# Mutating a nanobody against a bacterial HPt domain-containing protein

The target is an HPt domain-containing protein from Bacteria: MSEMTRESVLHDMQEAADRMGLDLEDLQEMIVDVLDDFQEKVKQLQEALNTGDHSTVKAISHDIKGAAANYGLELPSQLASEVEKDFEGQPLEAAKKLVAVVETLCGLNLDQE

The starting nanobody, numbered sequentially rather than by an antibody scheme, is: QVQLVESGGGLVQAGGSLRLSCAASGFISDNPIYHWYRQAPGKEREWVAAIIVSLGKTHYADSVKGRFTISRDNAKNTVYLQMNSLKPEDTAVYYCNVVNPDDDDGYAQYWGQGTQVTVSA

Structure prediction before any mutation:
Amino acid sequence: MSEMTRESVLHDMQEAADRMGLDLEDLQEMIVDVLDDFQEKVKQLQEALNTGDHSTVKAISHDIKGAAANYGLELPSQLASEVEKDFEGQPLEAAKKLVAVVETLCGLNLDQE
Amino acid sequence: QVQLVESGGGLVQAGGSLRLSCAASGFISDNPIYHWYRQAPGKEREWVAAIIVSLGKTHYADSVKGRFTISRDNAKNTVYLQMNSLKPEDTAVYYCNVVNPDDDDGYAQYWGQGTQVTVSA
Repeated sequence: MSEMTRESVLHDMQEAADRMGLDLEDLQEMIVDVLDDFQEKVKQLQEALNTGDHSTVKAISHDIKGAAANYGLELPSQLASEVEKDFEGQPLEAAKKLVAVVETLCGLNLDQE
Repeated sequence: QVQLVESGGGLVQAGGSLRLSCAASGFISDNPIYHWYRQAPGKEREWVAAIIVSLGKTHYADSVKGRFTISRDNAKNTVYLQMNSLKPEDTAVYYCNVVNPDDDDGYAQYWGQGTQVTVSA
């Protein structure tokens, strides 16, 4: 897995901003709300996996996938899609990766220059 | 094909209120982000507000925080911008924008034609 760094994530966000017709600073302001919610959702995702609540796992993964895609956060979107699509495969491994990726994103200070 | 039509603009005195609507047609995404932008004559387009539908979250530019509220009516596929305590500096054409990540093109965005808001002193 490529290492997700602040620089690489901001580069991807810049590309998303260009496609949207936004300045990166505007996107950076919006990402704060997204990441705050991702932290709560990954906690809920882990609990749903621990209790076998498959419908909640799928719903949370769907929400994360869409929000991440909008911001050009491709890795979390891909991992959330894997959890959502193939729950019978290895959703626990994909979900563990998603949790770790979200925690990394939250530590990157993406709302700052 | 997604189309956005803004309405509700007009002339209002400073301190007044106005509610803009953005009606979306042809939109099928479960996870849109809607934005409002504005552009005053001779200035660059300025982002105003966003609603992140999948998360139920809203975000605002500092210049409108506390005065403007973005909301959505899912049943009518319509987004609103409630503008209170309007100032002459709010005079602009207001544009609705949606970003739809579920389109095959990825990150597809659609713009409305704009609606004029004029705030007189």

All structures and outcomes here are computed by a model, not measured.

Problem: What does A50→G, which removes a methyl group from the binder's CDR2, do to the starting design?

Solution: It is predicted to be deleterious. The alanine only grazes target M30, yet with glycine the model cannot place the binder reliably. So light a contact hardly explains the result, though glycine may loosen the local fold. The starting sequence remains the working design.

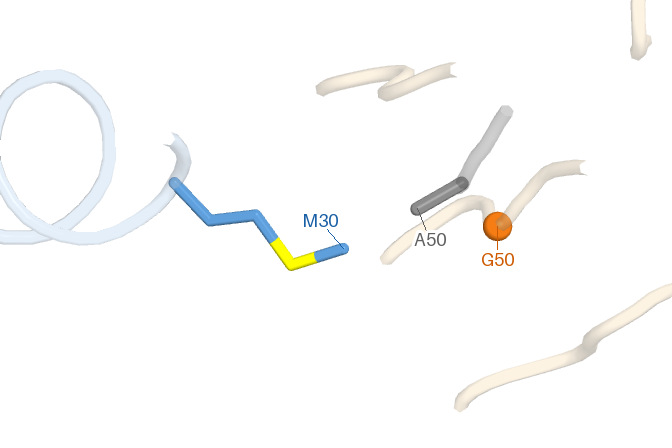
A50→G near target M30, with the old side chain in gray, the new one in orange and target residues in blue. These views use one predicted model apiece and draw its polar contacts as dashes; the text follows the consensus of the predictions, so the two can differ.

Problem: How does I52→L, an exchange of isomers in CDR2, fare?

Solution: It is neutral in silico. Leucine rests against target Y71 just as isoleucine does, suggesting that the position of the branch matters little. The working design keeps I52.

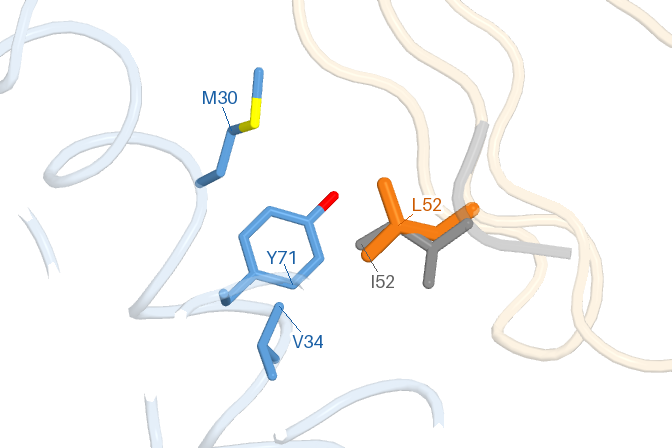
I52→L with target M30, V34 and Y71.

Problem: What happens when L55→D puts a negative charge in CDR2?

Solution: The candidate is about as likely to bind, by the model. Leucine lies against target V34, D37, K41 and A67, whereas aspartate hydrogen bonds to target N70 and Y71 in a shifted pose. Binder I33 trades target N70 for M20, and binder H35 gains contact with target L22 and a hydrogen bond to the M20 backbone. Gains and losses appear to cancel, and the mutation is not kept.

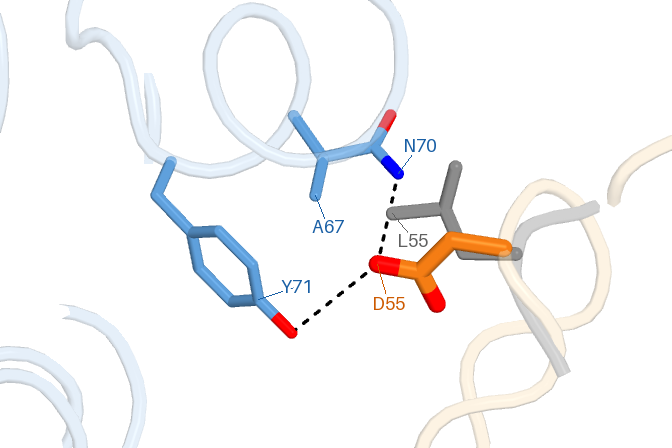
L55→D with target A67, N70 and Y71, the old binder laid onto the new pose.

Problem: What comes of H35→V in CDR1?

Solution: The modelled interface deteriorates. The histidine has no consistent partner on the target, but the valine candidate lacks a dependable binding pose. The contacts do not explain this, and H35 stays.

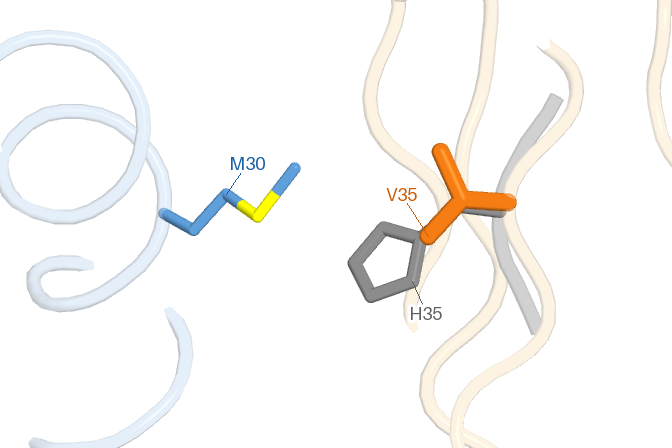
H35→V with target M30.

Problem: How does the model respond to a much larger CDR2 side chain, I52→W?

Solution: The mutation is predicted to be neutral. Tryptophan retains isoleucine's contact with target Y71 and also reaches V34 and A67. Touching more hydrophobic surface brings no evident advantage here, so I52 remains.

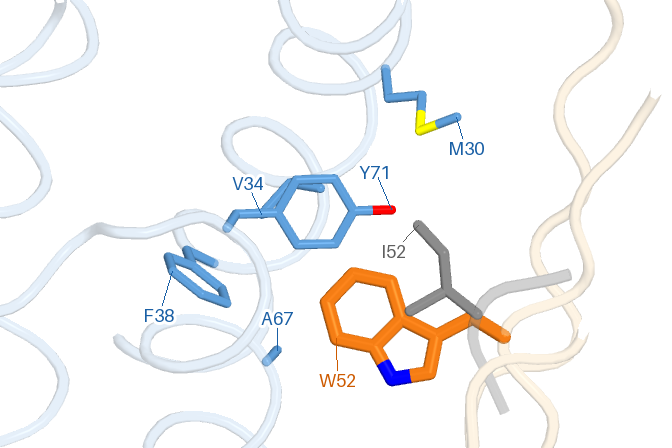
I52→W among target M30, V34, F38, A67 and Y71.

Problem: What is the effect of P32→D in CDR1?

Solution: The candidate performs about the same in silico. Proline brushes target N70, while aspartate finds no lasting partner. Target M30 exchanges binder W47 for I52, and binder D62 is no longer close to the like-charged target E29. Position 32 seems peripheral, and the mutation is left out.

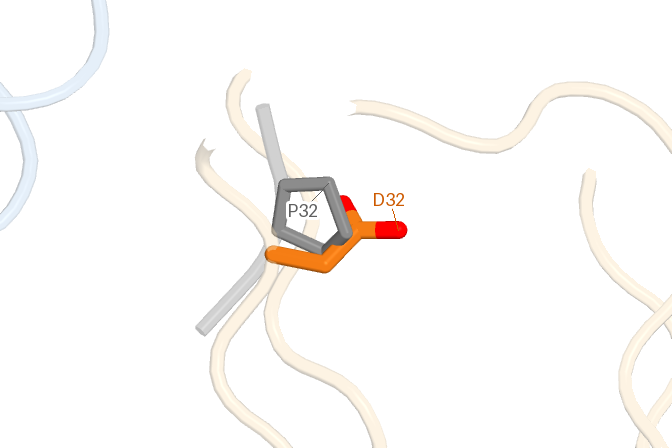
P32→D, with no target residue close enough to be drawn.

Problem: What follows from H59→F, which swaps one ring for another in CDR2?

Solution: The candidate is less likely to bind, by the model. Histidine leans on target M30 and hydrogen bonds to target D33, while the phenylalanine candidate cannot be placed with confidence. A phenyl ring cannot donate that hydrogen bond, which is a plausible cause. H59 is retained.

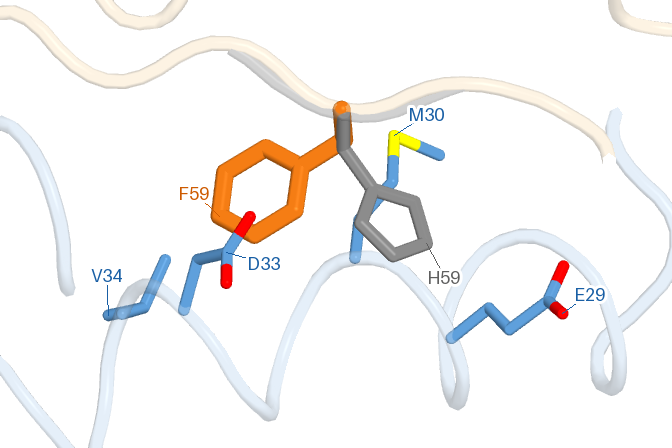
H59→F laid onto the earlier design's pose, with target E29, M30, D33 and V34.

Problem: What does G106→P do in CDR3?

Solution: It is predicted to be beneficial. Glycine makes no persistent contact, whereas the proline's backbone hydrogen bonds to target N70, and binder D103 gains a salt bridge with target K65. Proline restricts backbone rotation, so it may hold the loop in a shape that suits this helix. The candidate becomes the working design.

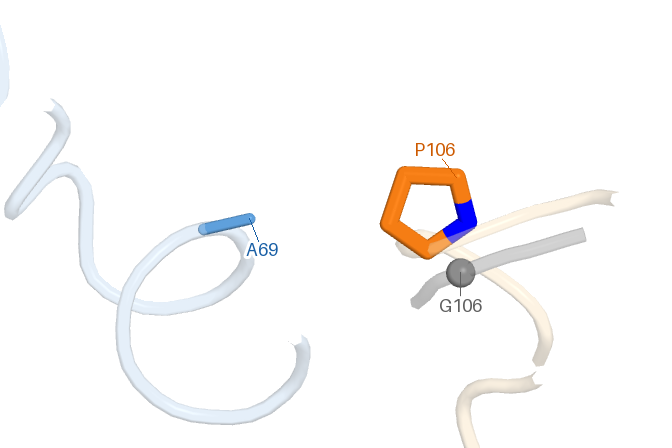
G106→P near target A69, the old binder laid onto the new pose.

Problem: How does P106→Y, an aromatic ring at the same position, compare?

Solution: It underperforms the working design in silico. The backbone hydrogen bond to target N70 disappears, and tyrosine only skims target A69 and S77, although binder A50 settles against target M30. Backbone shape may matter more here than side chain area. P106 stays.

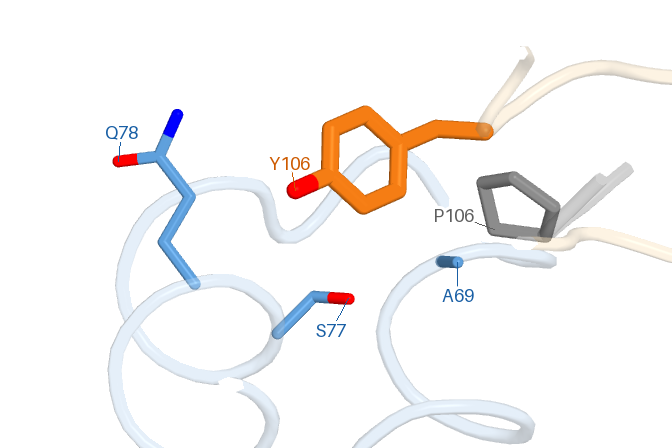
P106→Y with target A69, S77 and Q78.

Problem: What happens when N100→G removes a side chain from CDR3?

Solution: The modelled interface improves. Asparagine has no regular contact, and glycine only just meets target G66. The gains lie elsewhere, as binder S29 comes against target D63 and binder P101 against target H62. Glycine may let the loop bend or approach the helix more closely. The mutation joins G106→P in the working design.

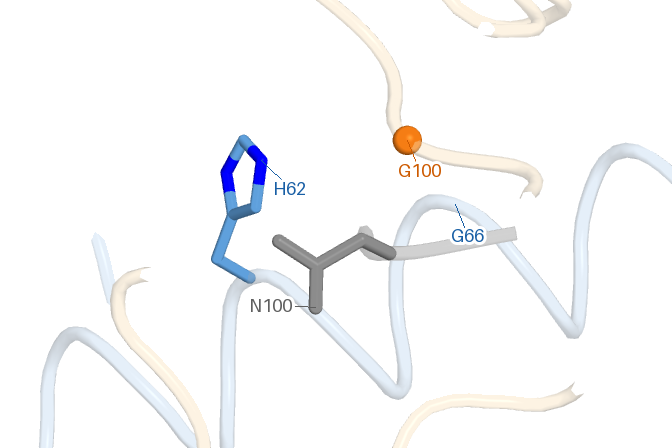
N100→G with target H62 and G66, the old binder laid onto the new pose.

Problem: How does V99→F, at the neighbouring CDR3 position, fare?

Solution: It outperforms the working design in silico. Valine contacts target A67 and N70, and phenylalanine keeps both while adding M20, G66 and Y71. The small target residues G66 and A67 probably leave room for a ring, with M20 and Y71 supplying hydrophobic surface. Binder D62 now sits near the like-charged target D26, but the mutation is carried forward.

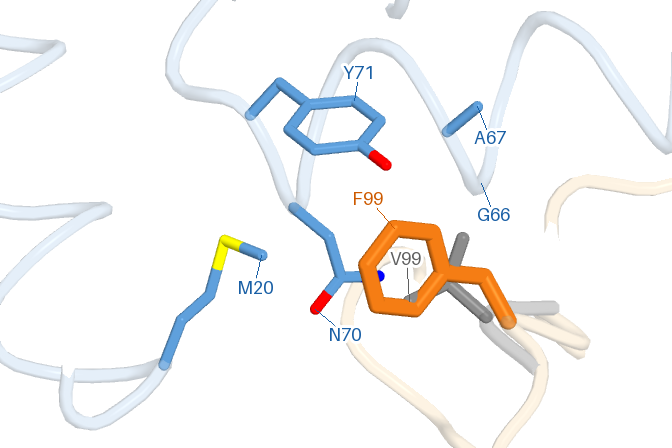
V99→F among target M20, G66, A67, N70 and Y71.

Problem: With CDR3 altered, what does A50→G in CDR2 do now?

Solution: It is again predicted to be deleterious. Alanine's faint contact with target M30 is lost, and glycine makes no stable replacement. The same outcome in two backgrounds suggests that the methyl group is useful, perhaps as support for the binder's own structure. A50 stays.

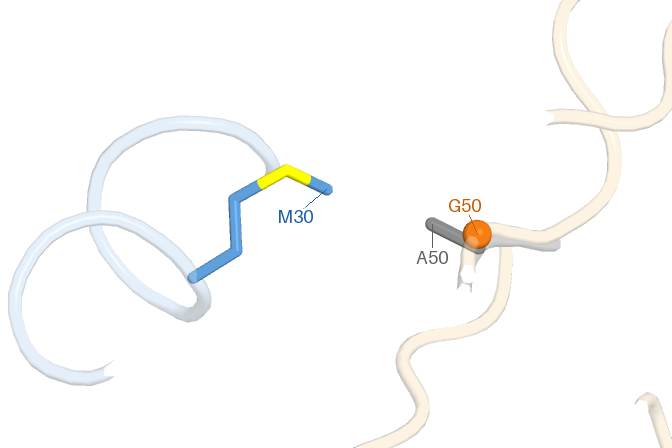
A50→G beside target M30.

Problem: What is the effect of enlarging a CDR3 ring with Y107→W?

Solution: The modelled interface deteriorates. Tyrosine lies against target R19 and A69 and hydrogen bonds to E74. Tryptophan keeps the first two and adds target N70, but the hydrogen bond goes, and binder F99 loses touch with target A67. The bulkier ring may disturb the fit nearby, and it is not adopted.

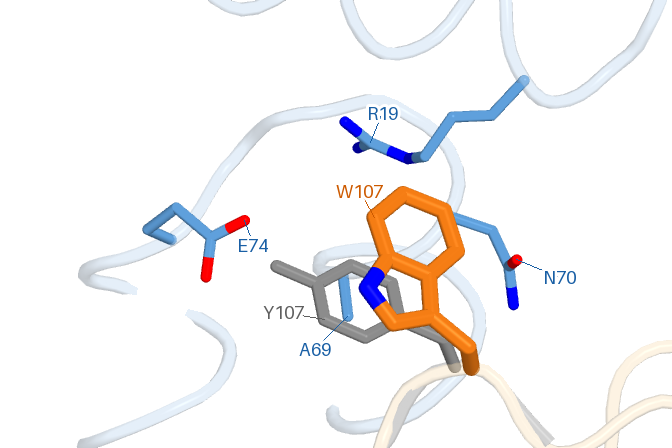
Y107→W with target R19, A69, N70 and E74.

Problem: What about Y107→S, which keeps a hydroxyl without the ring?

Solution: The candidate is far less likely to bind, by the model. Serine makes a backbone hydrogen bond to target N70 but gives up tyrosine's contacts with R19, A69 and E74. The salt bridge between binder K65 and target E29 also disappears. Losing the ring's broad surface is the likely cost, and Y107 remains.

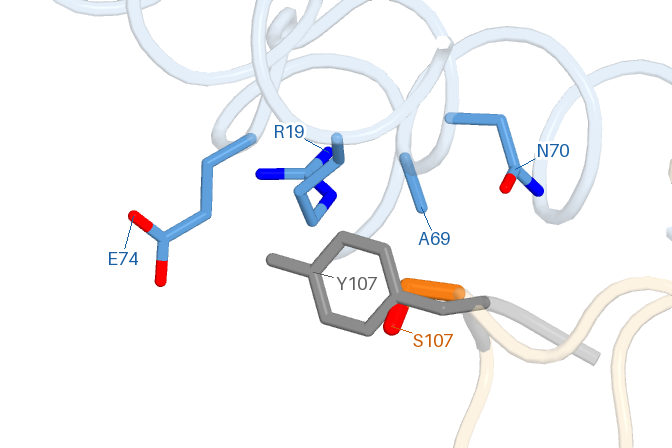
Y107→S with target R19, A69, N70 and E74.

Problem: And Y107→F, which keeps the ring without the hydroxyl?

Solution: It is predicted to be neutral. Phenylalanine still meets target R19 and A69 and adds N70, with no hydrogen bond to target E74. That bond therefore looks dispensable, and its loss alone is unlikely to explain the tryptophan or serine results. A six-membered ring seems to be what fits. The working design keeps tyrosine.

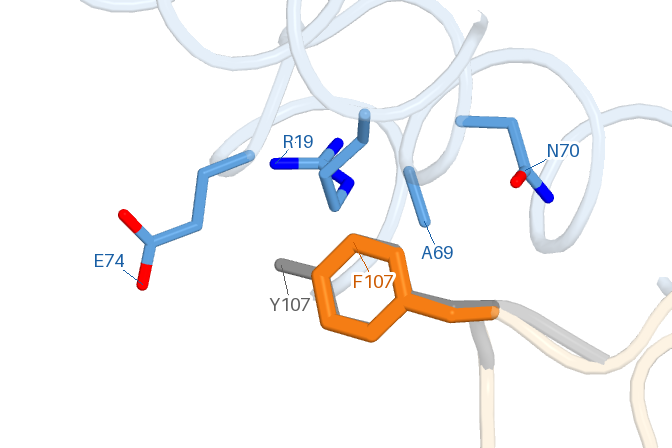
Y107→F with target R19, A69, N70 and E74.

Problem: What does A50→N, a larger and polar residue in CDR2, do?

Solution: It is predicted to be strongly deleterious. Asparagine makes fuller contact with target M30 than alanine does, so contact alone does not account for the outcome. An amide beside methionine may give up water without finding hydrogen bonds in return. The mutation is discarded.

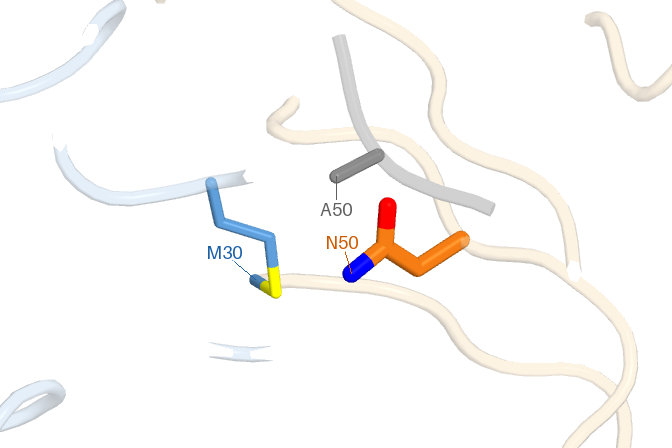
A50→N beside target M30.

Problem: How does A50→S, which adds only a hydroxyl, compare with the working design?

Solution: It underperforms by a wide margin in silico. Serine grazes target M30 much as alanine does, but binder H35 loses a hydrogen bond to target Y71, and binder L55 and F99 lose contact with target D33 and A67, respectively. Taken with glycine and asparagine, this suggests that the site suits a small nonpolar side chain. A50 is kept.

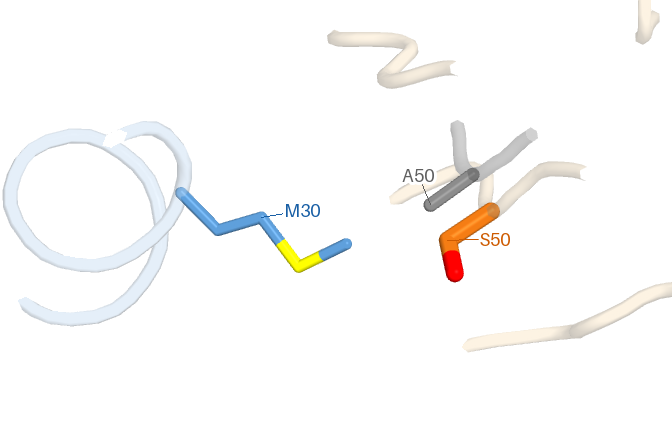
A50→S beside target M30.

The best design overall carries V99→F/N100→G/G106→P and far outperforms the start in silico, with a confidently predicted interface. Its sequence is: QVQLVESGGGLVQAGGSLRLSCAASGFISDNPIYHWYRQAPGKEREWVAAIIVSLGKTHYADSVKGRFTISRDNAKNTVYLQMNSLKPEDTAVYYCNVFGPDDDDPYAQYWGQGTQVTVSA

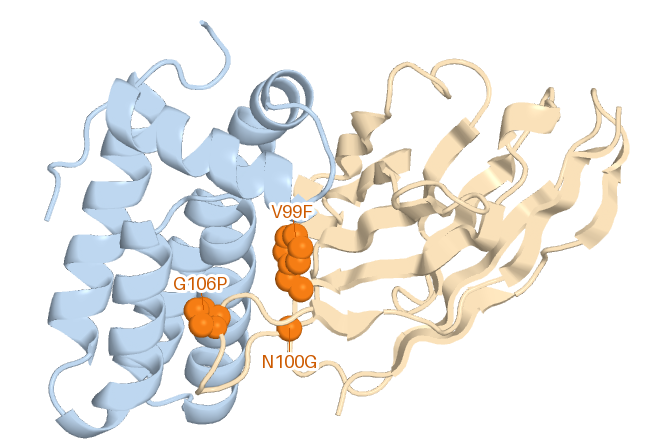
The whole final complex, with the target in pale blue, the binder in pale orange and the side chains that differ from the start as orange spheres.

Against this target, the predictions favor a CDR3 that brings aromatic rings to the helical surface. Binder F99 covers target M20, G66, A67, N70 and Y71, while tyrosine or phenylalanine at binder position 107 meets target R19 and A69. Between them, binder P101 lies against target H62, K65 and G66. Glycine at 100 and proline at 106 are favored too, probably for loop shape, since neither is a main contact in the final complex.

Outside CDR3, the modelled interface mixes hydrophobic contact with polar pairing. Binder W47 covers target L22, D26 and M30, and binder H59 touches M30 while hydrogen bonding to target D33. Binder H35 hydrogen bonds to target Y71, and binder S29, S54 and K65 pair with the acidic target residues D63, D37 and E29, respectively. The predictions favor keeping both histidines and the small, nonpolar A50. Binder positions 32, 52 and 55 tolerate the mutations tried on the starting design, without gain.

The changes to avoid, by the model, are glycine and especially a polar residue at binder position 50, valine at 35, phenylalanine at 59, tyrosine in place of P106, and either enlarging or removing the ring at 107.